Shaping a helical minibinder against a DUF3617 family protein

A glutamine set between two prolines marks one edge of the binding site on this DUF3617 family protein from Sphingomonadales. Beside it lie strands bearing methionine, leucine and isoleucine, and a helix rich in alanine and valine. All structures and binding effects described here are computational predictions, with no experimental measurement behind them.

The target sequence is MLTALLILAASATGPSADPLAQARAGKVQCVMPNEATKTCMGLTSYKINADGSFETTTTLLIAPQPLITMTVKSPGTVKDGALCGPVNKADFEAALIEMDGKPANDAVVSAVRGQMAGALAPMDGKMGCGTEAPDGTVTVTLDGVAHPEMTQKTKWVNPGDGYKVGQ

The starting binder, 66 residues long, is MDDEEREELKELLERMFRSFRELRRRYRDDGPGPFMFYLMFRVIVALFGRVDDDELREEFEEFLRA

The binder's first helix runs past the target's P64, Q65 and P66 and reaches target M32 and M41. Its second helix lies across target M41, L61 and I62 and follows the target helix from A107 to A119. Every change is made in the binder, and each step is compared with the incumbent, the best design up to that point.

Step 1 makes F35N and M40L, and predicted affinity is lower. In the incumbent, F35 rests against target L120 and M150, and M40 against target L61 and I62. The variant cannot be placed with confidence, so its contacts are unknown. A small amide is plausibly a poor substitute for a ring among such nonpolar neighbours, although the branched leucine could also be responsible.

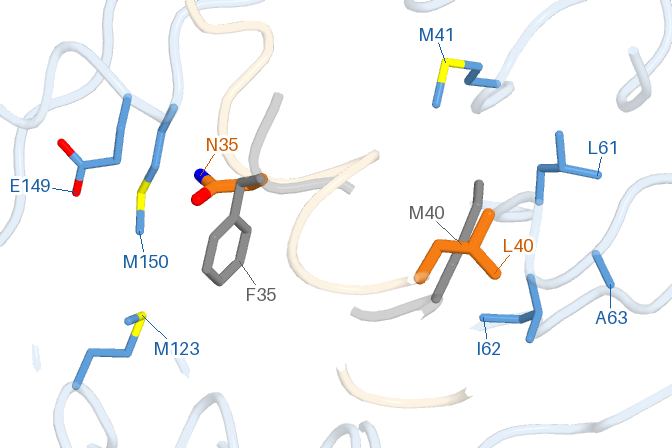
F35N and M40L near target L61, I62 and M150, with the variant laid onto the earlier pose, old side chains in gray, new ones in orange and target residues in blue. Here and below, any dashes link polar atoms that lie close in one sampled model; the text goes by what most predictions agree on, which may be fewer bonds.

Step 2 combines S19N with M36F and is predicted to bind more weakly. N19 keeps the serine's hydrogen bond to the backbone of target Q65, while F36 adds target L61 to the methionine's contact with target M41. However, binder M40 loses L61, binder F37 loses M41, and the backbone hydrogen bond between binder M16 and Q65 disappears. Neither change can be blamed individually.

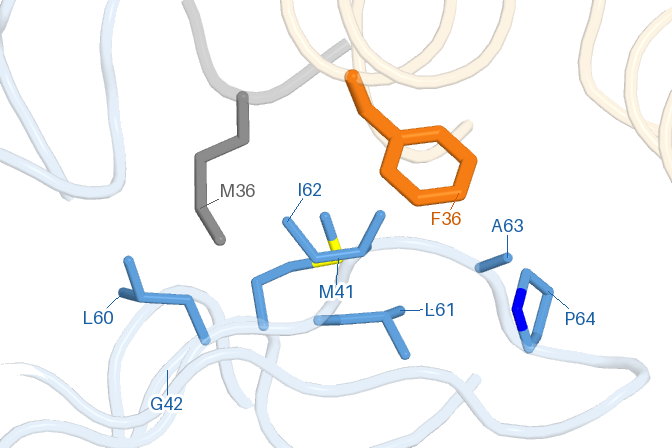
M36F beside target M41, L60 and L61.

Step 3 introduces R15L and S19P, which the calculation strongly disfavors. R15 had lain against target P66, and S19 had hydrogen bonded to target Q65; no reliable pose emerges for their replacements. Proline lacks both the serine hydroxyl and a backbone NH, so it probably removes that bond and disturbs the first helix as well.

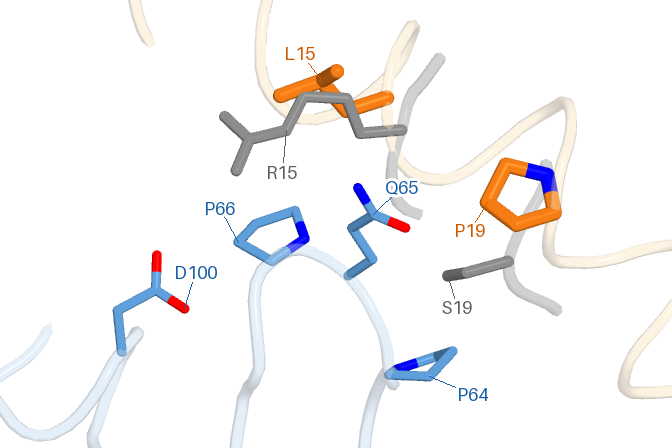
R15L and S19P beside target P64, Q65 and P66.

With M16I and R42M in step 4, predicted affinity falls. The incumbent's M16 touches target A63 and I68, and its R42 hydrogen bonds to both the side chain and the backbone of target Q115. Methionine cannot donate those bonds, and isoleucine is bulkier than methionine near the helix backbone. Either might matter, but the variant's position is too uncertain to tell.

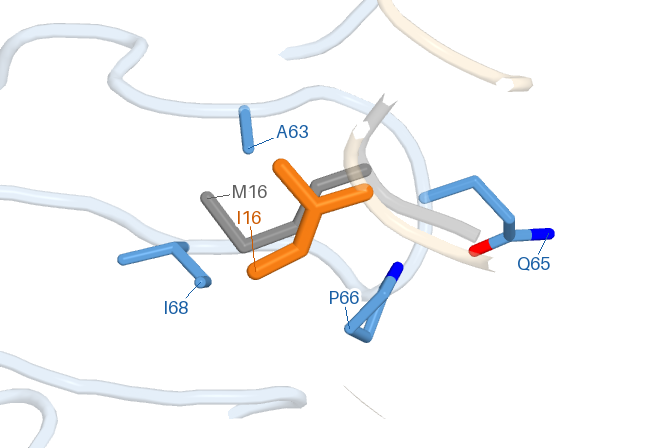
M16I near target A63, Q65 and I68.

Step 5 tries L12F and L39F, and the calculation disfavors the pair. The leucines sit against target P66 and M116 respectively. One or both sites may lack room for a rigid ring, though without a dependable model of this complex, crowding remains a conjecture.

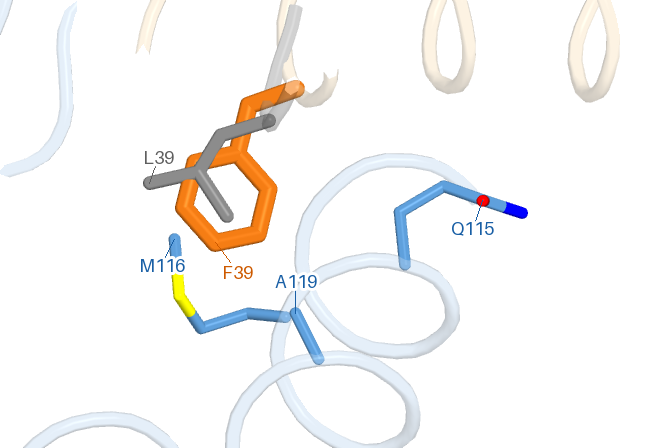
L39F near target Q115, M116 and A119.

Step 6 makes L12I and G49S and is predicted to bind much more tightly. I12 retains the leucine's contact with target P66 and also reaches target M99, while binder L9 now meets target A107. Position 49 has no persistent target contact as either residue. Isoleucine's shape seems to suit this nonpolar patch, but replacing a flexible glycine could also steady the second helix. Both changes enter the incumbent.

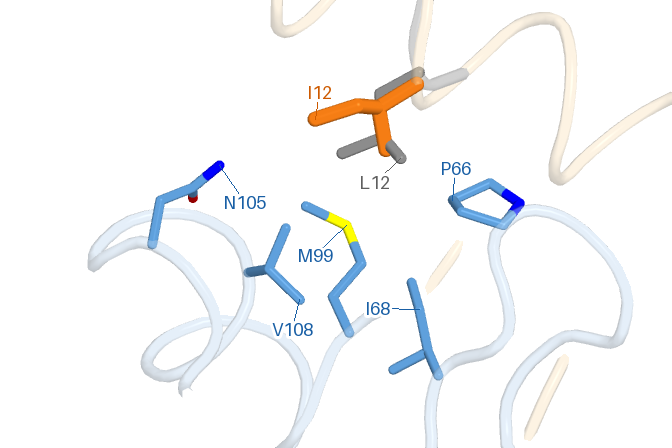
L12I among target P66, I68, M99 and V108.

Step 7 pairs the reversal I12L with F35T, and predicted affinity is far lower. Leucine again touches target P66 without M99. F35, which only grazes target M123 and E149 in this incumbent, gives way to a threonine against target M1, and binder Y27 and V43 lose target M41 and I62 respectively. Because S49 remains, the result is consistent with a real contribution from I12, although the threonine prevents a clean test.

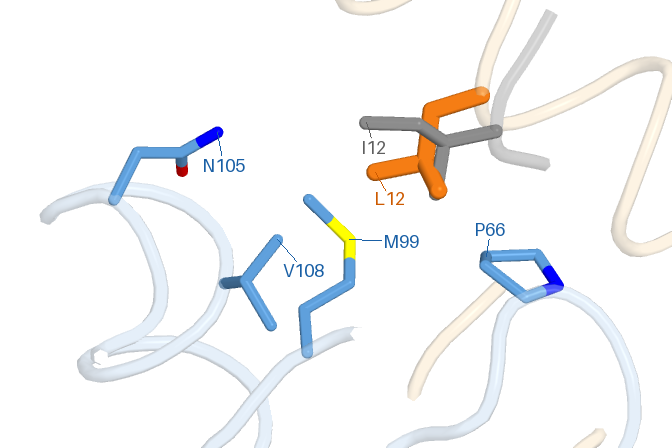
I12L near target P66, M99 and V108.

In step 8, L23V and F35L give a design predicted to bind more weakly. The shorter V23 keeps target P64 but no longer reaches target Q167, and L35 finds no lasting partner. Binder I12 also leaves target P66. A new salt bridge from binder R15 to target D100 appears not to compensate for the smaller nonpolar side chains.

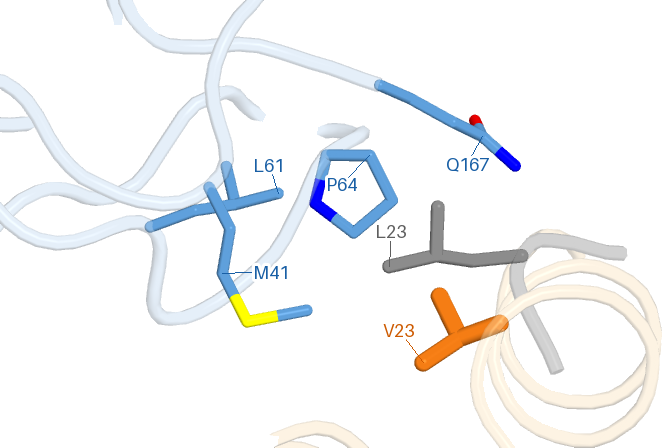
L23V beside target M41, L61, P64 and Q167.

Step 9 makes G33A and M36F, and predicted affinity is higher. A33, like the glycine, makes no regular contact with the target, though alanine generally favors a helix. F36 extends the methionine's contact with target M41 to target V31 and M32, a nonpolar surface suited to a broad ring, and binder L47 gains target V108. Since M36F also appeared in the disfavored step 2, its value may depend on the accompanying residues, or A33 may supply the gain. Both changes are carried forward.

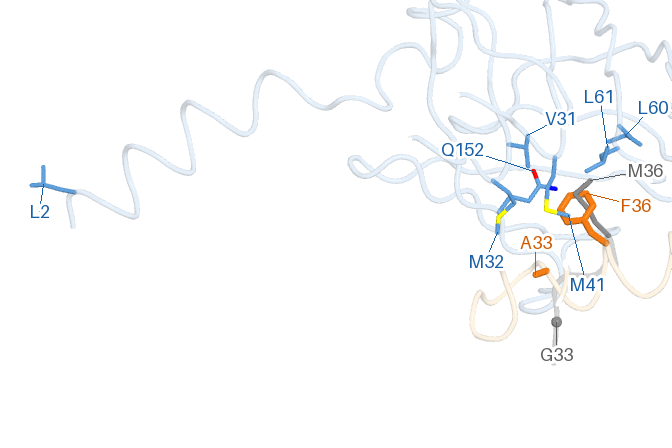
M36F and G33A with target V31, M32, M41 and L61.

R15L and F36L follow in step 10, and the variant is predicted to bind far more weakly. L15 stays against target P66 but cannot make the hydrogen bond that R15 now forms with target Q65. L36 keeps target M41 while trading V31 and M32 for L61 and I62. The binder shifts, and its I12 leaves P66. The polar group and the ring may each help hold the helices in register.

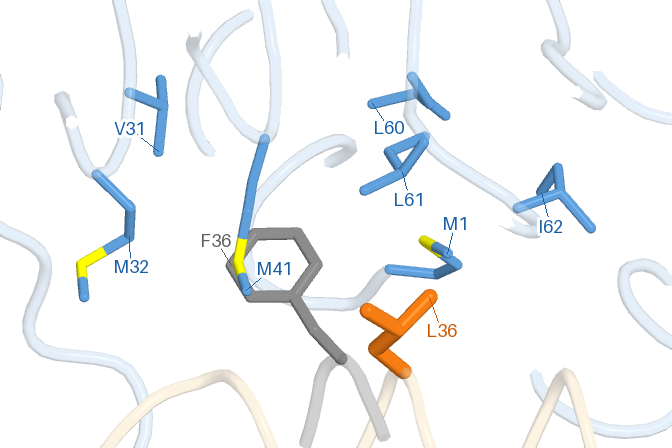
F36L among target V31, M32, M41, L61 and I62.

Step 11 introduces L39Q and R50K, a combination strongly disfavored by the calculation. Where L39 lay firmly against target M116, Q39 only brushes it and several other, mostly nonpolar, residues. K50 preserves the arginine's contact with target A107. The binder moves, and its Y27 loses a hydrogen bond to the backbone of target M32. An amide in greasy surroundings is a likely cost, although the lysine may share responsibility.

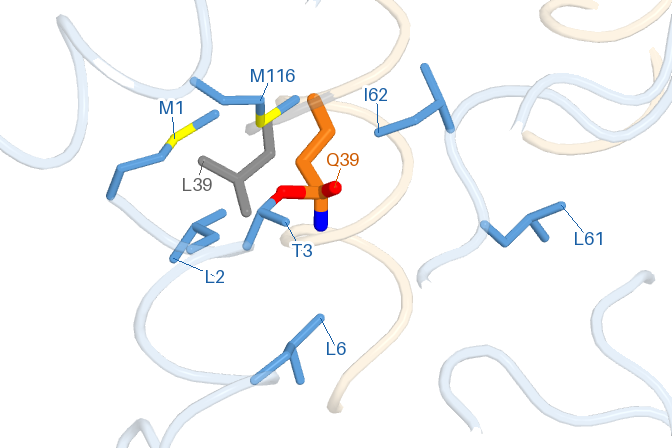
L39Q near target L2, T3, L61, I62 and M116.

Step 12 brings together E8F, L9I and F36Y, and predicted affinity is lower. F8 lies against target M99 and N105, whereas the glutamate only skimmed N105, and I9 keeps target A107. Y36 retains target M32 and M41 but exchanges V31 for M1 and T3. These contacts do not explain the decline, though the added hydroxyl may be poorly accommodated.

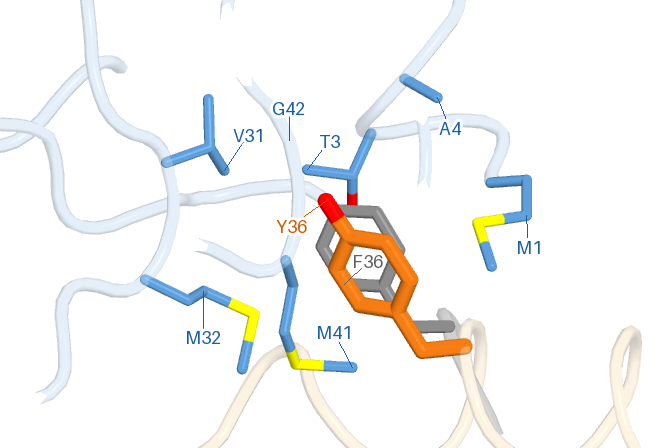
F36Y near target M1, T3, V31, M32 and M41.

After Y27W and R42S in step 13, the binder is predicted to bind more weakly. W27 keeps target M41 but loses target M32, including the tyrosine's hydrogen bond to its backbone. S42 still touches target Q115, yet forms neither of the arginine's hydrogen bonds to it and falls short of target A119. Lost polar contacts on both helices offer a reasonable explanation.

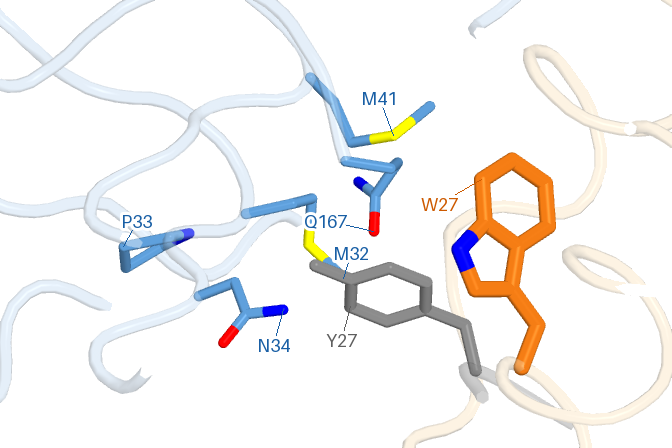
Y27W beside target M32, N34 and M41.

Step 14 makes V43M and A46R, and predicted affinity drops steeply. In the incumbent, V43 fits against target I62 and V112, and A46 against target Q115. The variant yields no trustworthy pose. Both replacements are considerably longer, so they may prevent the second helix from approaching the target helix closely.

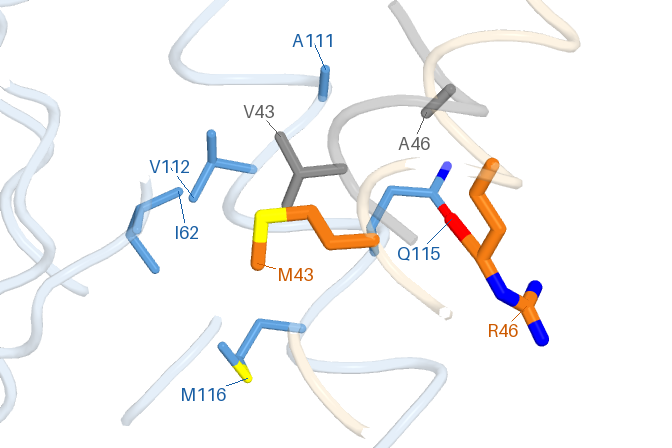
V43M and A46R near target I62, A111, V112 and Q115.

Step 15, with S19L and P32K, is heavily disfavored by the calculation. Leucine cannot reproduce the hydrogen bond from S19 to the backbone of target Q65. Lysine puts a flexible, charged chain where the compact binder P32 meets target M32, T151 and Q152. The variant's placement is unresolved, so both explanations are tentative.

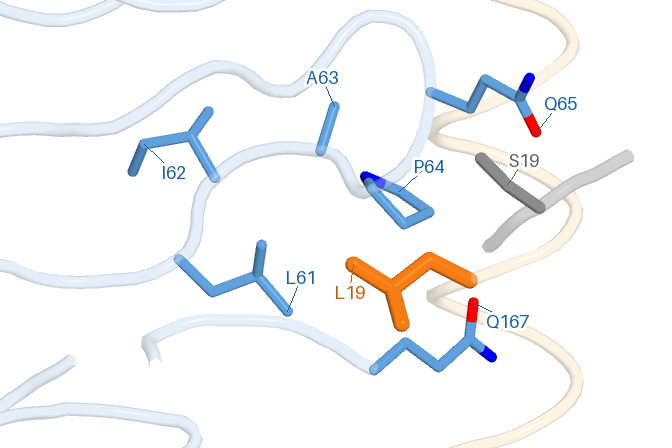
S19L beside target A63, P64 and Q65.

Step 16 combines R15Q, L23F and E61Q and is predicted to bind more tightly. Q15 preserves the arginine's hydrogen bond to target Q65 and its contact with target P66. F23 keeps target P64 and gives up Q167 for M41 and L61, apparently filling a nonpolar space that leucine did not span. Binder position 61, in the third helix, remains without a stable target contact. Binder F35 gains target M116 and A119, while binder M16 loses its backbone bond to Q65. F23 is a plausible source of the gain but is not tested alone, and all three changes join the incumbent.

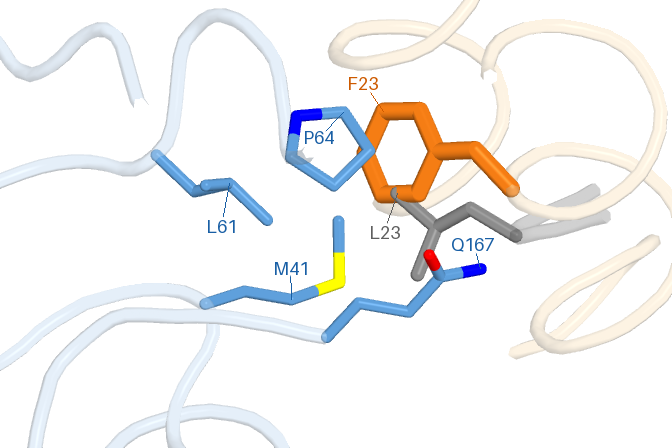
L23F among target M41, L61, P64 and Q167.

Step 17 tries F41H and R50M, and predicted affinity is much lower. Binder position 41 has no sustained target contact before or after, so any effect of histidine is probably on the binder's own fold. M50 adds target A111 to the arginine's contact with A107, and binder M16 regains its backbone bond, while binder R26 loses target Q167. The contacts leave so large a decline unexplained.

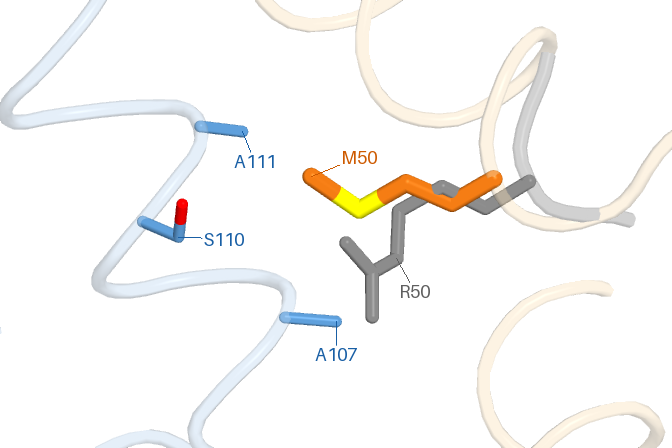
R50M near target A107, S110 and A111.

Step 18 pairs R26K with R50M and is predicted to bind much more weakly. K26 only glances off target N34 and Q167, whereas R26 rested on Q167. M50 again reaches target A111, but binder V43 loses that residue and binder L47 loses target A107. As the change shared with step 17, R50M is the natural suspect: methionine may compete with its neighbours for the target helix, or the arginine's charge may matter.

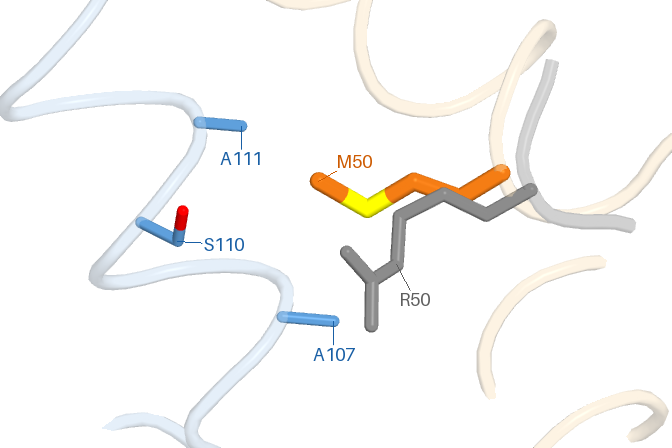
R50M alongside target A107, S110 and A111.

The best design overall is that of step 16, which carries L12I, R15Q, L23F, G33A, M36F, G49S and E61Q. Its interface is modelled with confidence, and its predicted affinity is far higher than that of the starting binder.

Its sequence is MDDEEREELKEILEQMFRSFREFRRRYRDDGPAPFFFYLMFRVIVALFSRVDDDELREEFQEFLRA

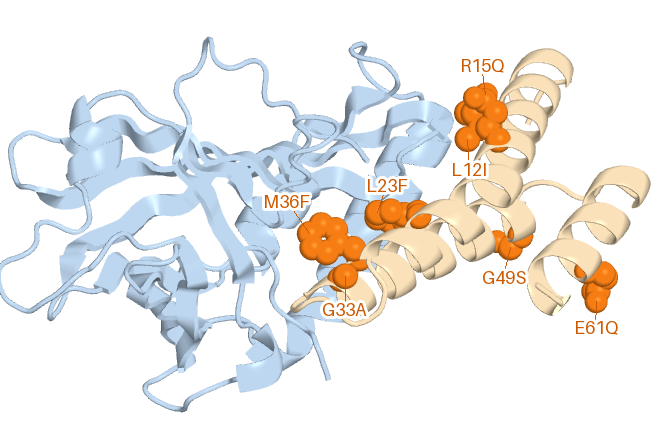
The final complex, with the target in pale blue, the binder in pale orange and side chains that differ from the start as orange spheres.

The predictions favor a nonpolar centre with polar groups at its edges, although changes always came in groups and each preference is an inference. On the binder's first helix, they favor isoleucine at 12 against target P66 and M99, methionine at 16 against target I68, and phenylalanine at 23 across target M41, L61 and P64. Target Q65 appears to want a hydrogen-bonding side chain at 15 and a small serine at 19, with R26 and Y27 retained against target Q167 and M41.

On the second helix, the calculation favors proline at 32, phenylalanines at 35 and 36, leucine at 39 against target M116, and methionine at 40. Compact V43 and A46, together with L47, suit the target helix, with R42 hydrogen bonding to target Q115 and R50 beside target A107. Alanine at 33 and serine at 49 accompany predicted gains without steady target contacts. The designs it disfavors include those that put proline or leucine at 19, replace F35 with smaller residues, make 39 polar, lengthen 43 and 46 together, or give up the arginine at 42 or 50.